# Designing a nanobody against a MerR family regulator

The site on this MerR family transcriptional regulator from Bacillaceae is chemically mixed. Its N-terminus and nearby strands offer backbone groups and greasy side chains, while charged and polar residues line the neighboring helices. A binder must cover both surfaces without burying a charge that has no partner.

Target sequence: MHYYTKSQLAKKCNMPESTLHNRLDDFSEYFSPIEVNNQLYYKERDTYKLRVIQGMRTTKPAHSTSEIRKVLKEINKDFKKLDELEQFLNKIK

Starting nanobody (VHH): QVQLVETGGGLVQPGGSLRLSCAASGFDISSYHMGWARQVPGKGLEWVSYILTEGKTNYQDSVKGRFTISRDNAKSTVYLQMNSLKPEDTAVYYCATDSGNGYYFYDFDSWGQGTQVTVSS

Computed backbone of the complex, before any changes:
Amino acid sequence: MHYYTKSQLAKKCNMPESTLHNRLDDFSEYFSPIEVNNQLYYKERDTYKLRVIQGMRTTKPAHSTSEIRKVLKEINKDFKKLDELEQFLNKIK
Amino acid sequence: QVQLVETGGGLVQPGGSLRLSCAASGFDISSYHMGWARQVPGKGLEWVSYILTEGKTNYQDSVKGRFTISRDNAKSTVYLQMNSLKPEDTAVYYCATDSGNGYYFYDFDSWGQGTQVTVSS
Repeated sequence: MHYYTKSQLAKKCNMPESTLHNRLDDFSEYFSPIEVNNQLYYKERDTYKLRVIQGMRTTKPAHSTSEIRKVLKEINKDFKKLDELEQFLNKIK
Repeated sequence: QVQLVETGGGLVQPGGSLRLSCAASGFDISSYHMGWARQVPGKGLEWVSYILTEGKTNYQDSVKGRFTISRDNAKSTVYLQMNSLKPEDTAVYYCATDSGNGYYFYDFDSWGQGTQVTVSS
């Protein structure tokens, strides 16, 4: 599993760093970065959430912040279900 | 207070070996998954290996067969034996543990300060 700084994540998402910063700040409750040696890192799969935010902001009309939060909440529930499945598979190995 | 301290890094020639040690304090390592990650210059932080409480190990494909993770619960220490080292293994190596407070399975959230490994001729 790879972890990325904000700068690296911006490159992965083809997004200006200032835009990425604002998205992470606006939706901070849906991200759980880790801190290693005073540097924050985001999970590789956080790119899915950022791509959803960008996509929903570029529709016509753009989706509201409230609509985006509902989708991010469901994405996090889906990731939790995948993690629970991985835990089960590790138990039966 | 959870603390993890890595030692054993250094400069080594390609094909050489190093053994990293991670001394843990402030918690009982036998109850937690332990792991190693590395920061390669210009790239993100990537996991290298972890060892579960029940002893099961896992390795990144690029290090399988060359690196071995182990733990000694009585000494509160985790090891990474690194053999057949390559220049691409050059990185700062960090020890980590899953403190049990994460949202996700294998959410390693306590980290050491790191030890530099440099593989160069």

All structures and binding effects here are computed and would need to be checked by experiment. Numbering runs sequentially along each chain, not by an antibody scheme. Swaps are always in the binder, and each trial is made on, and compared with, the best design so far.

## CDR3 and the surrounding loops

At the start, binder Leu45 and Trp47 pair with the backbone of target Tyr3 and Met1, and CDR3 stretches from the target's strands to its C-terminal helix.

Trial 1 changes lysine 56 to arginine, tyrosine 103 to phenylalanine and phenylalanine 108 to tryptophan, and is predicted to be neutral. In CDR2, Arg56 gains hydrogen bonds to the backbone of target Asn90 and Lys91. Phe103 meets target Lys80, while Trp108 only grazes the surface. Binder Tyr104 loses target Arg45, which may offset the gains. The swaps are not kept.

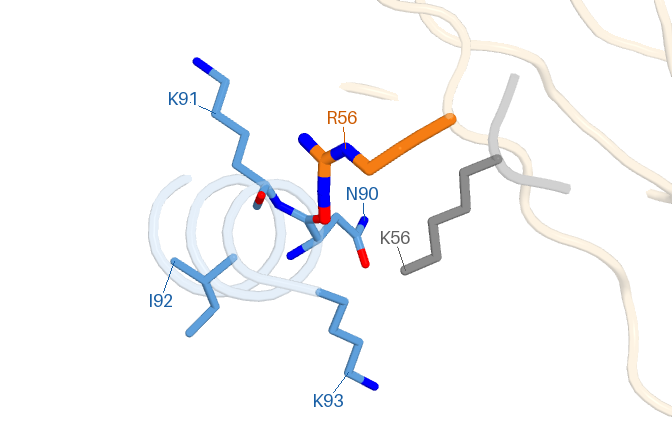
Lysine 56 to arginine near target Asn90 and Lys91, with the old side chain gray, the new one orange and target residues blue. Here and below, any dashes link polar atoms that lie close in one sampled model; the text goes by what most predictions agree on, which may be fewer bonds.

In trial 2, tyrosine 104 to aspartate ranks lower. The ring had rested against target Lys43 and Arg45, which might seem good partners for an acid. The variant has no reliable modelled pose, however, so contacts cannot explain the result.

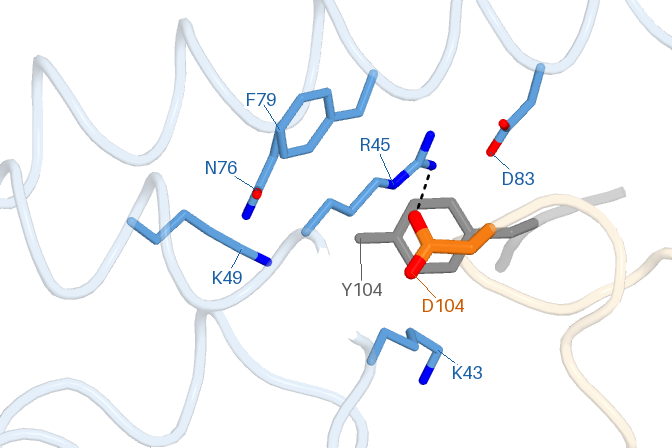
Tyrosine 104 to aspartate, with target Lys43, Arg45 and Asp83.

Trial 3 combines tyrosine 32 to arginine (CDR1), glutamate 54 to aspartate (CDR2) and aspartate 98 to threonine (CDR3). It ranks higher and becomes the best design so far. None of these positions holds a lasting contact before or after, so the effect is probably indirect, and no single swap can take the credit.

The binder does settle differently. Its Tyr103 gains target Asn90 and the Lys91 backbone, and its Tyr104 reaches target Glu86, while framework Gln39 and Trp47 release target Tyr41 and Met1. In this pose, binder Phe105 and Tyr106 lie against the target's N-terminus.

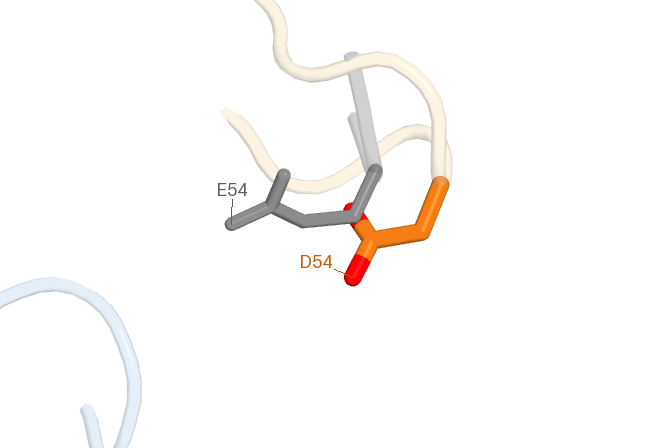
Glutamate 54 to aspartate, with no target residue near enough to draw.

## Between the N-terminal strand and the C-terminal helix

Trial 4, tyrosine 106 to proline, is disfavored by the calculation. The tyrosine nestles among target Met1, Tyr3, Lys43 and Arg45 and hydrogen-bonds to the backbone of His2 and Glu44. Proline keeps none of this, and the pose shifts. It lacks both the reach and the hydroxyl, and may also constrain the loop.

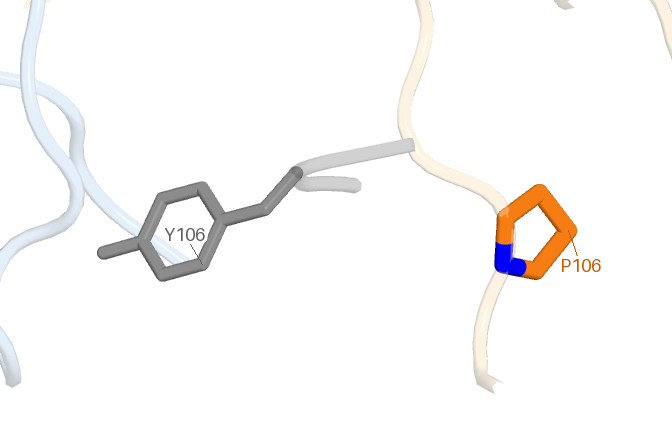
Tyrosine 106 to proline, with the old binder laid onto the new pose and no target residue in drawing range.

Glycine 102 to serine, in trial 5, leaves the ranking about level and is not kept. Glycine hardly reaches target Gln87, whereas serine hydrogen-bonds to it. Binder Tyr104 gains a bond to target Arg45, but Tyr103 loses its bond to the target's Lys91 backbone, so the changes may cancel.

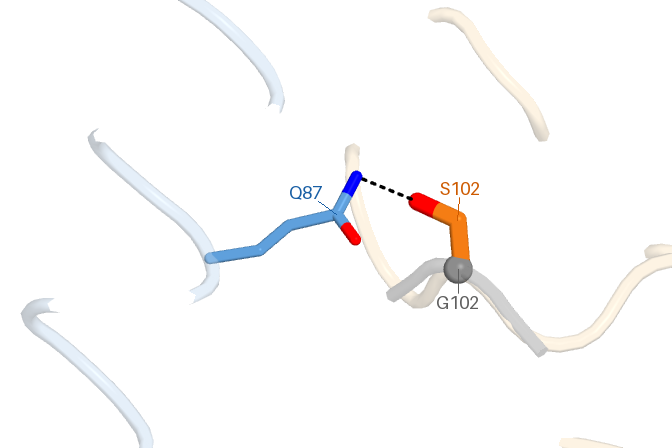
Glycine 102 to serine beside target Gln87.

Trial 6 changes tyrosine 103 to tryptophan, tyrosine 104 to aspartate and aspartate 107 to asparagine, and is predicted to impair binding. The pose moves, taking position 103 from the target's C-terminal helix to its Glu29, Tyr30 and Asn76. Asp104 forms salt bridges with target Lys43 and Arg45 but sits near the like charge of Asp83. Asn107 bonds to target Lys43 in place of Gln87. Binder Phe105 also leaves the N-terminus, a loss the salt bridges apparently cannot repay.

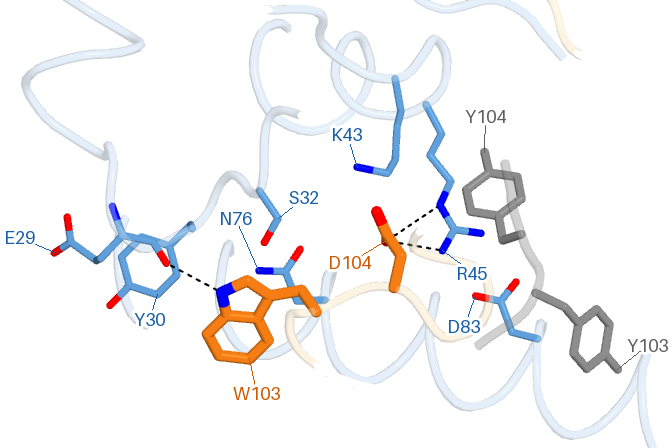
Tyrosine 103 to tryptophan and tyrosine 104 to aspartate, old binder laid onto the new pose, with target Glu29, Tyr30, Lys43, Arg45 and Asp83.

Asparagine 58 to serine, tyrosine 103 to isoleucine and tyrosine 106 to histidine make up trial 7, which ranks lower. Ser58, in CDR2, loses a marginal contact with target Asn90. Ile103 still touches that residue but drops the bonds to the target's Gln87 and Lys91 backbone. His106 keeps target Tyr3 and Lys43 without reaching Met1 or Arg45, suggesting that a smaller ring fills the space less well.

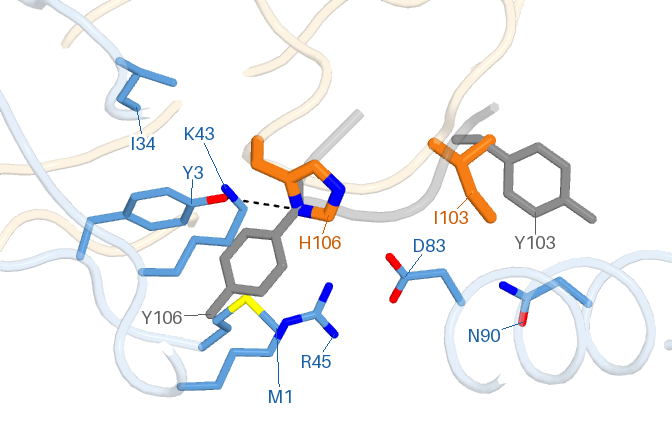
Tyrosine 106 to histidine and tyrosine 103 to isoleucine, with target Met1, Tyr3, Lys43, Arg45 and Asn90.

Trial 8 brings asparagine 58 to glutamate, tyrosine 103 to asparagine and tyrosine 106 to serine. The calculation disfavors the set. Glu58 gains a salt bridge to target Lys93, but Asn103 only brushes target Gln87, and Ser106 is left with a backbone hydrogen bond to target Tyr3. The lost aromatic packing probably outweighs the new ion pair.

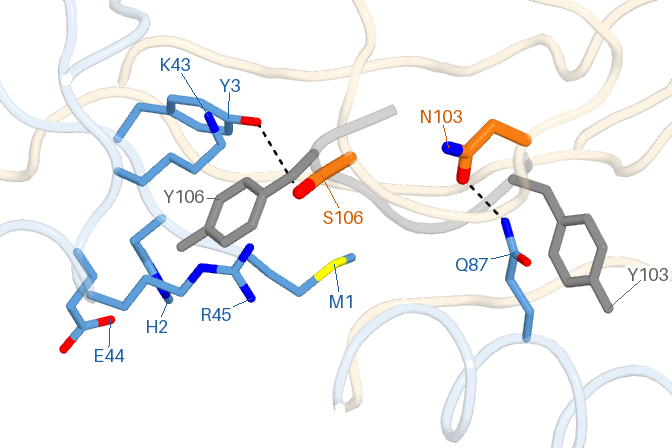
Tyrosine 106 to serine and tyrosine 103 to asparagine, with target Tyr3, Lys43, Arg45 and Gln87.

Trial 9 makes tyrosine 106 to serine alone, and it is predicted to be deleterious. Serine only skims target Tyr3, Ile34 and Lys43. Removing this ring is thus enough to lower the ranking, and a hydroxyl on a short side chain appears to be no substitute.

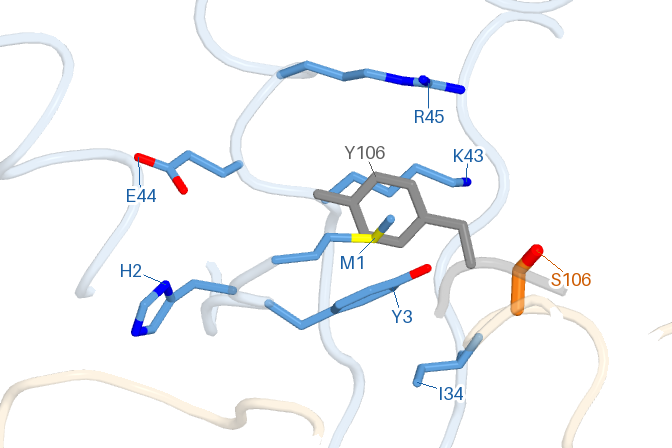
Tyrosine 106 to serine, with target Tyr3, Ile34 and Lys43.

In trial 10, tyrosine 104 to arginine, phenylalanine 105 to leucine and tyrosine 106 to arginine together rank lower. Arg104 gives up target Met1, Asp83 and Glu86 for a faint touch on Asn90. Leu105 retains target Tyr3 but loses Met1 and His2. Arg106 pairs with target Asp83, yet lies close to Lys43 and Arg45, where repulsion is likely.

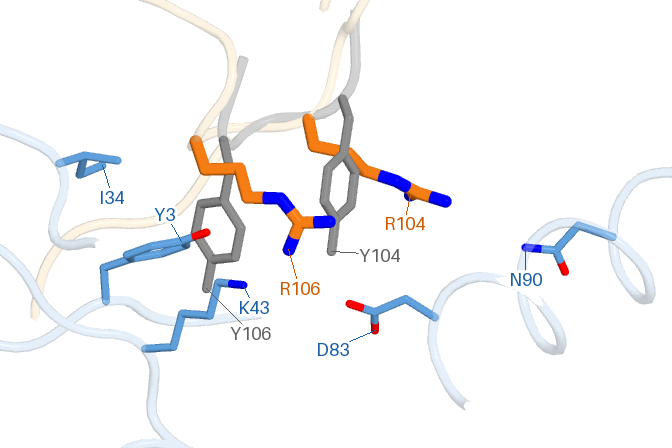
Tyrosine 106 to arginine and tyrosine 104 to arginine, old binder laid onto the new pose, with target Tyr3, Lys43, Asp83 and Asn90.

Tyrosine 103 to arginine, trial 11, is predicted to weaken binding. The tyrosine lay along target Asn90 and Lys91, whereas arginine scarcely meets Gln87. Binder Tyr104 and Phe105 lose contacts too, so the ring may help to seat the whole loop.

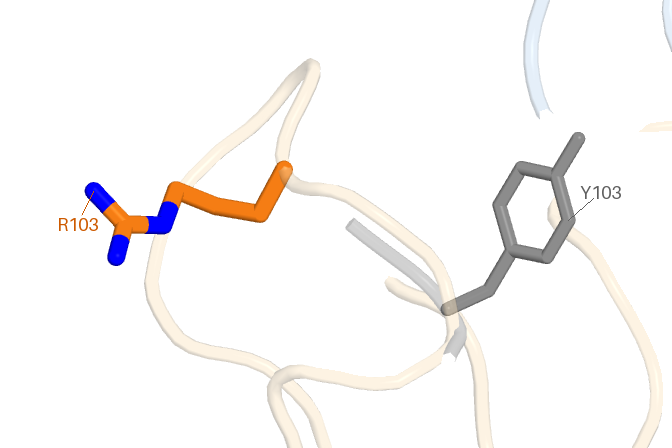
Tyrosine 103 to arginine, with the old binder laid onto the new pose and no target residue close enough to show.

Trial 12 changes tyrosine 104 to phenylalanine, phenylalanine 105 to leucine and tyrosine 106 to leucine, and is disfavored by the calculation. In a shifted pose, Phe104 rests on target Arg45 and Asp83, and Leu105 moves from the N-terminus to target Gln87. Leu106 keeps target Met1 and a backbone bond to Tyr3 but loses Lys43 and Arg45. Hydrophobicity alone does not seem to hold this stretch in place.

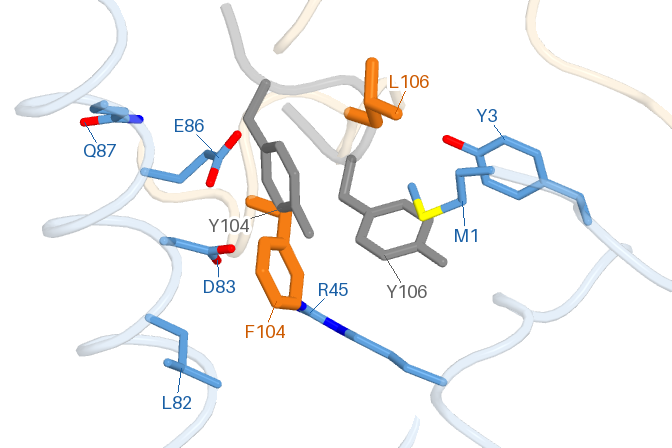
Tyrosine 106 to leucine and tyrosine 104 to phenylalanine, with target Met1, Tyr3, Arg45 and Asp83.

In trial 13, tyrosine 104 to leucine ranks far higher and is carried forward. Leucine stays against target Asp83 and Glu86 and lets go of Met1. Binder Tyr103 and Asp107 lose hydrogen bonds to target Lys91 and Gln87, respectively, so the contacts do not explain the gain. A compact, uncharged side chain may simply fit this helix face with less strain.

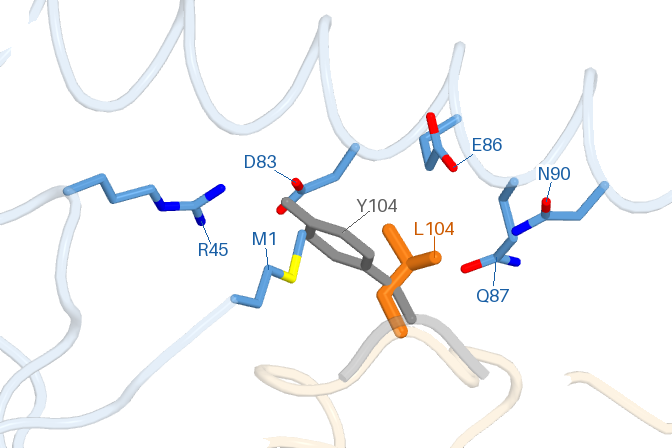
Tyrosine 104 to leucine, with target Met1, Asp83 and Glu86.

## The Gln87 to Lys93 edge and the Lys43 and Arg45 patch

Trial 14 combines glycine 102 to serine, tyrosine 103 to aspartate and tyrosine 106 to serine, and ranks far lower. Ser102 and Asp103 hydrogen-bond to target Gln87 and Asn90, respectively, but Ser106 makes only glancing contacts in the space its ring had filled. As in trial 8, new polar contacts appear not to make up for the missing tyrosines.

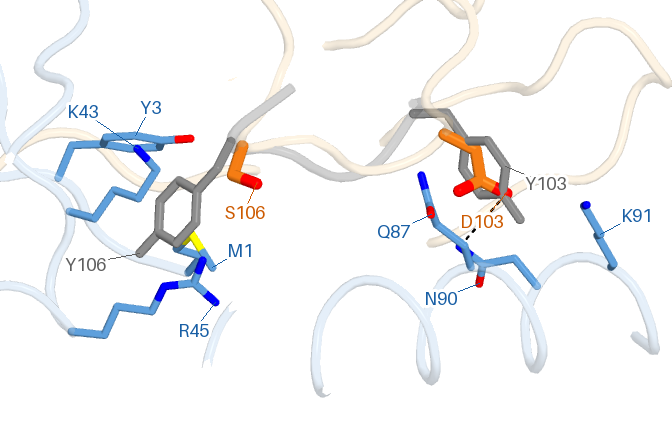
Tyrosine 106 to serine and tyrosine 103 to aspartate, with target Met1, Tyr3, Lys43, Gln87 and Asn90.

Glycine 102 to valine, in trial 15, is predicted to impair binding severely. Valine adds packing against target Gln87, so the contacts offer no clear reason. Since serine was tolerated in trial 5, albeit before Leu104 was introduced, valine's branched bulk may crowd the site or restrict the loop's backbone.

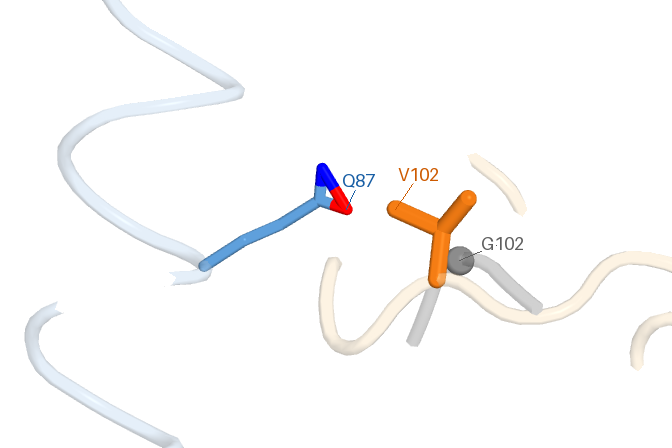
Glycine 102 to valine beside target Gln87.

Trial 16, asparagine 58 to glutamate, is predicted to be neutral and is not kept. A light touch on target Asn90 gives way to a salt bridge with Lys93. At the target's very end, water probably competes well for both charges.

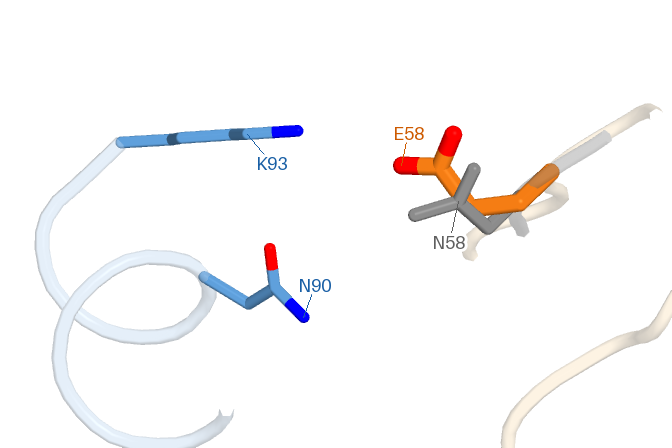
Asparagine 58 to glutamate, with target Asn90 and Lys93.

Trial 17 joins asparagine 58 to glutamate with tyrosine 103 to asparagine and tyrosine 106 to glutamate. The calculation strongly disfavors it. Glu58 again pairs with target Lys93, and as it was neutral alone, the other swaps are the likelier cause. Asn103 loses most of its hold on the helix. Glu106 forms a salt bridge with target Arg45 but approaches Asp83 and loses Tyr3.

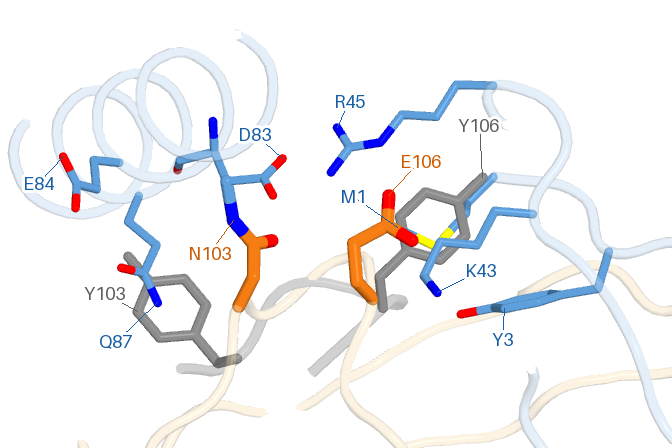
Tyrosine 106 to glutamate and tyrosine 103 to asparagine, with target Tyr3, Arg45, Asp83 and Gln87.

With tyrosine 106 to glutamine, trial 18 ranks lower. Glutamine touches target Lys43 and hydrogen-bonds to Asp83 and, through the backbone, to Tyr3. It loses target Met1 and Arg45, while binder Phe105 slips off Met1 and His2. Even an uncharged polar group seems unable to replace the broad ring.

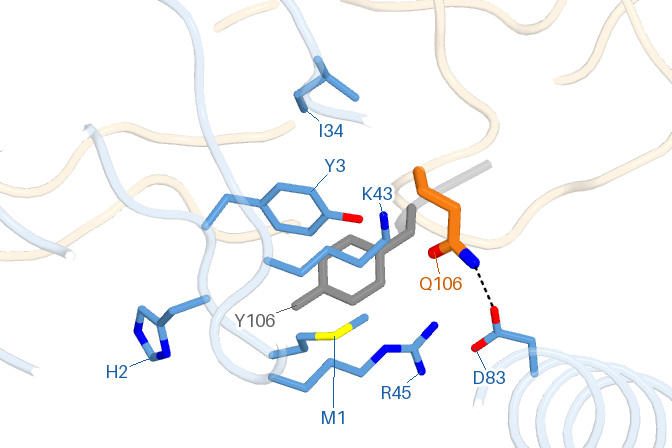
Tyrosine 106 to glutamine, with target Met1, Tyr3, Lys43, Arg45 and Asp83.

## The assembled interface

The best design overall comes from trial 13. It carries Arg32, Asp54, Thr98 and Leu104, ranks far above the start and has a confidently predicted interface.

Final sequence: QVQLVETGGGLVQPGGSLRLSCAASGFDISSRHMGWARQVPGKGLEWVSYILTDGKTNYQDSVKGRFTISRDNAKSTVYLQMNSLKPEDTAVYYCATTSGNGYLFYDFDSWGQGTQVTVSS

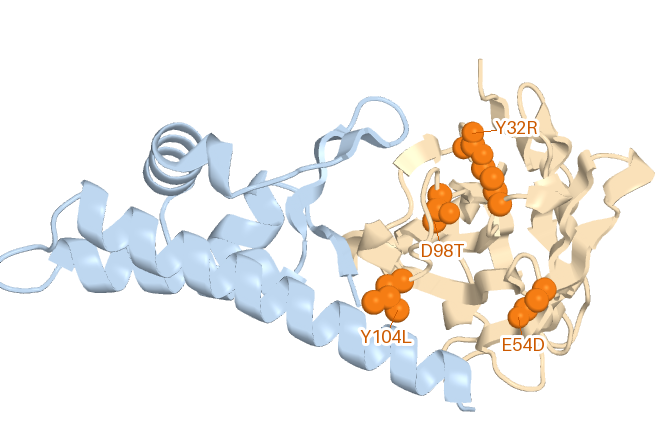
The final complex, with the target pale blue, the binder pale orange and side chains that differ from the start as orange spheres.

The predictions favor a CDR3 that spans the target's N-terminus and C-terminal helix. They prefer tyrosine at 106, filling the space among target Met1, Tyr3, Lys43 and Arg45 while bonding to the backbone, and tyrosine at 103, along target Gln87 and Asn90. Position 104 does best with compact, nonpolar leucine, and 102 should stay small. Phe105 covers the target's first residues, although it was never swapped alone.

Around this core, binder Leu45 and Glu46 hold target Tyr3 and His2, binder Tyr94 and Trp111 cover target Val36, and binder Tyr50 and Lys56 bond to target Asn90 and Lys91. These contacts are part of the final model, but their individual worth is untested.

The calculations argue against branched bulk at 102, against shrinking either tyrosine, and against charges at 103, 104 or 106. Opposite charges lie close together on this target, so a salt bridge to one can bring repulsion from another, and extra contacts alone do not ensure better predicted binding.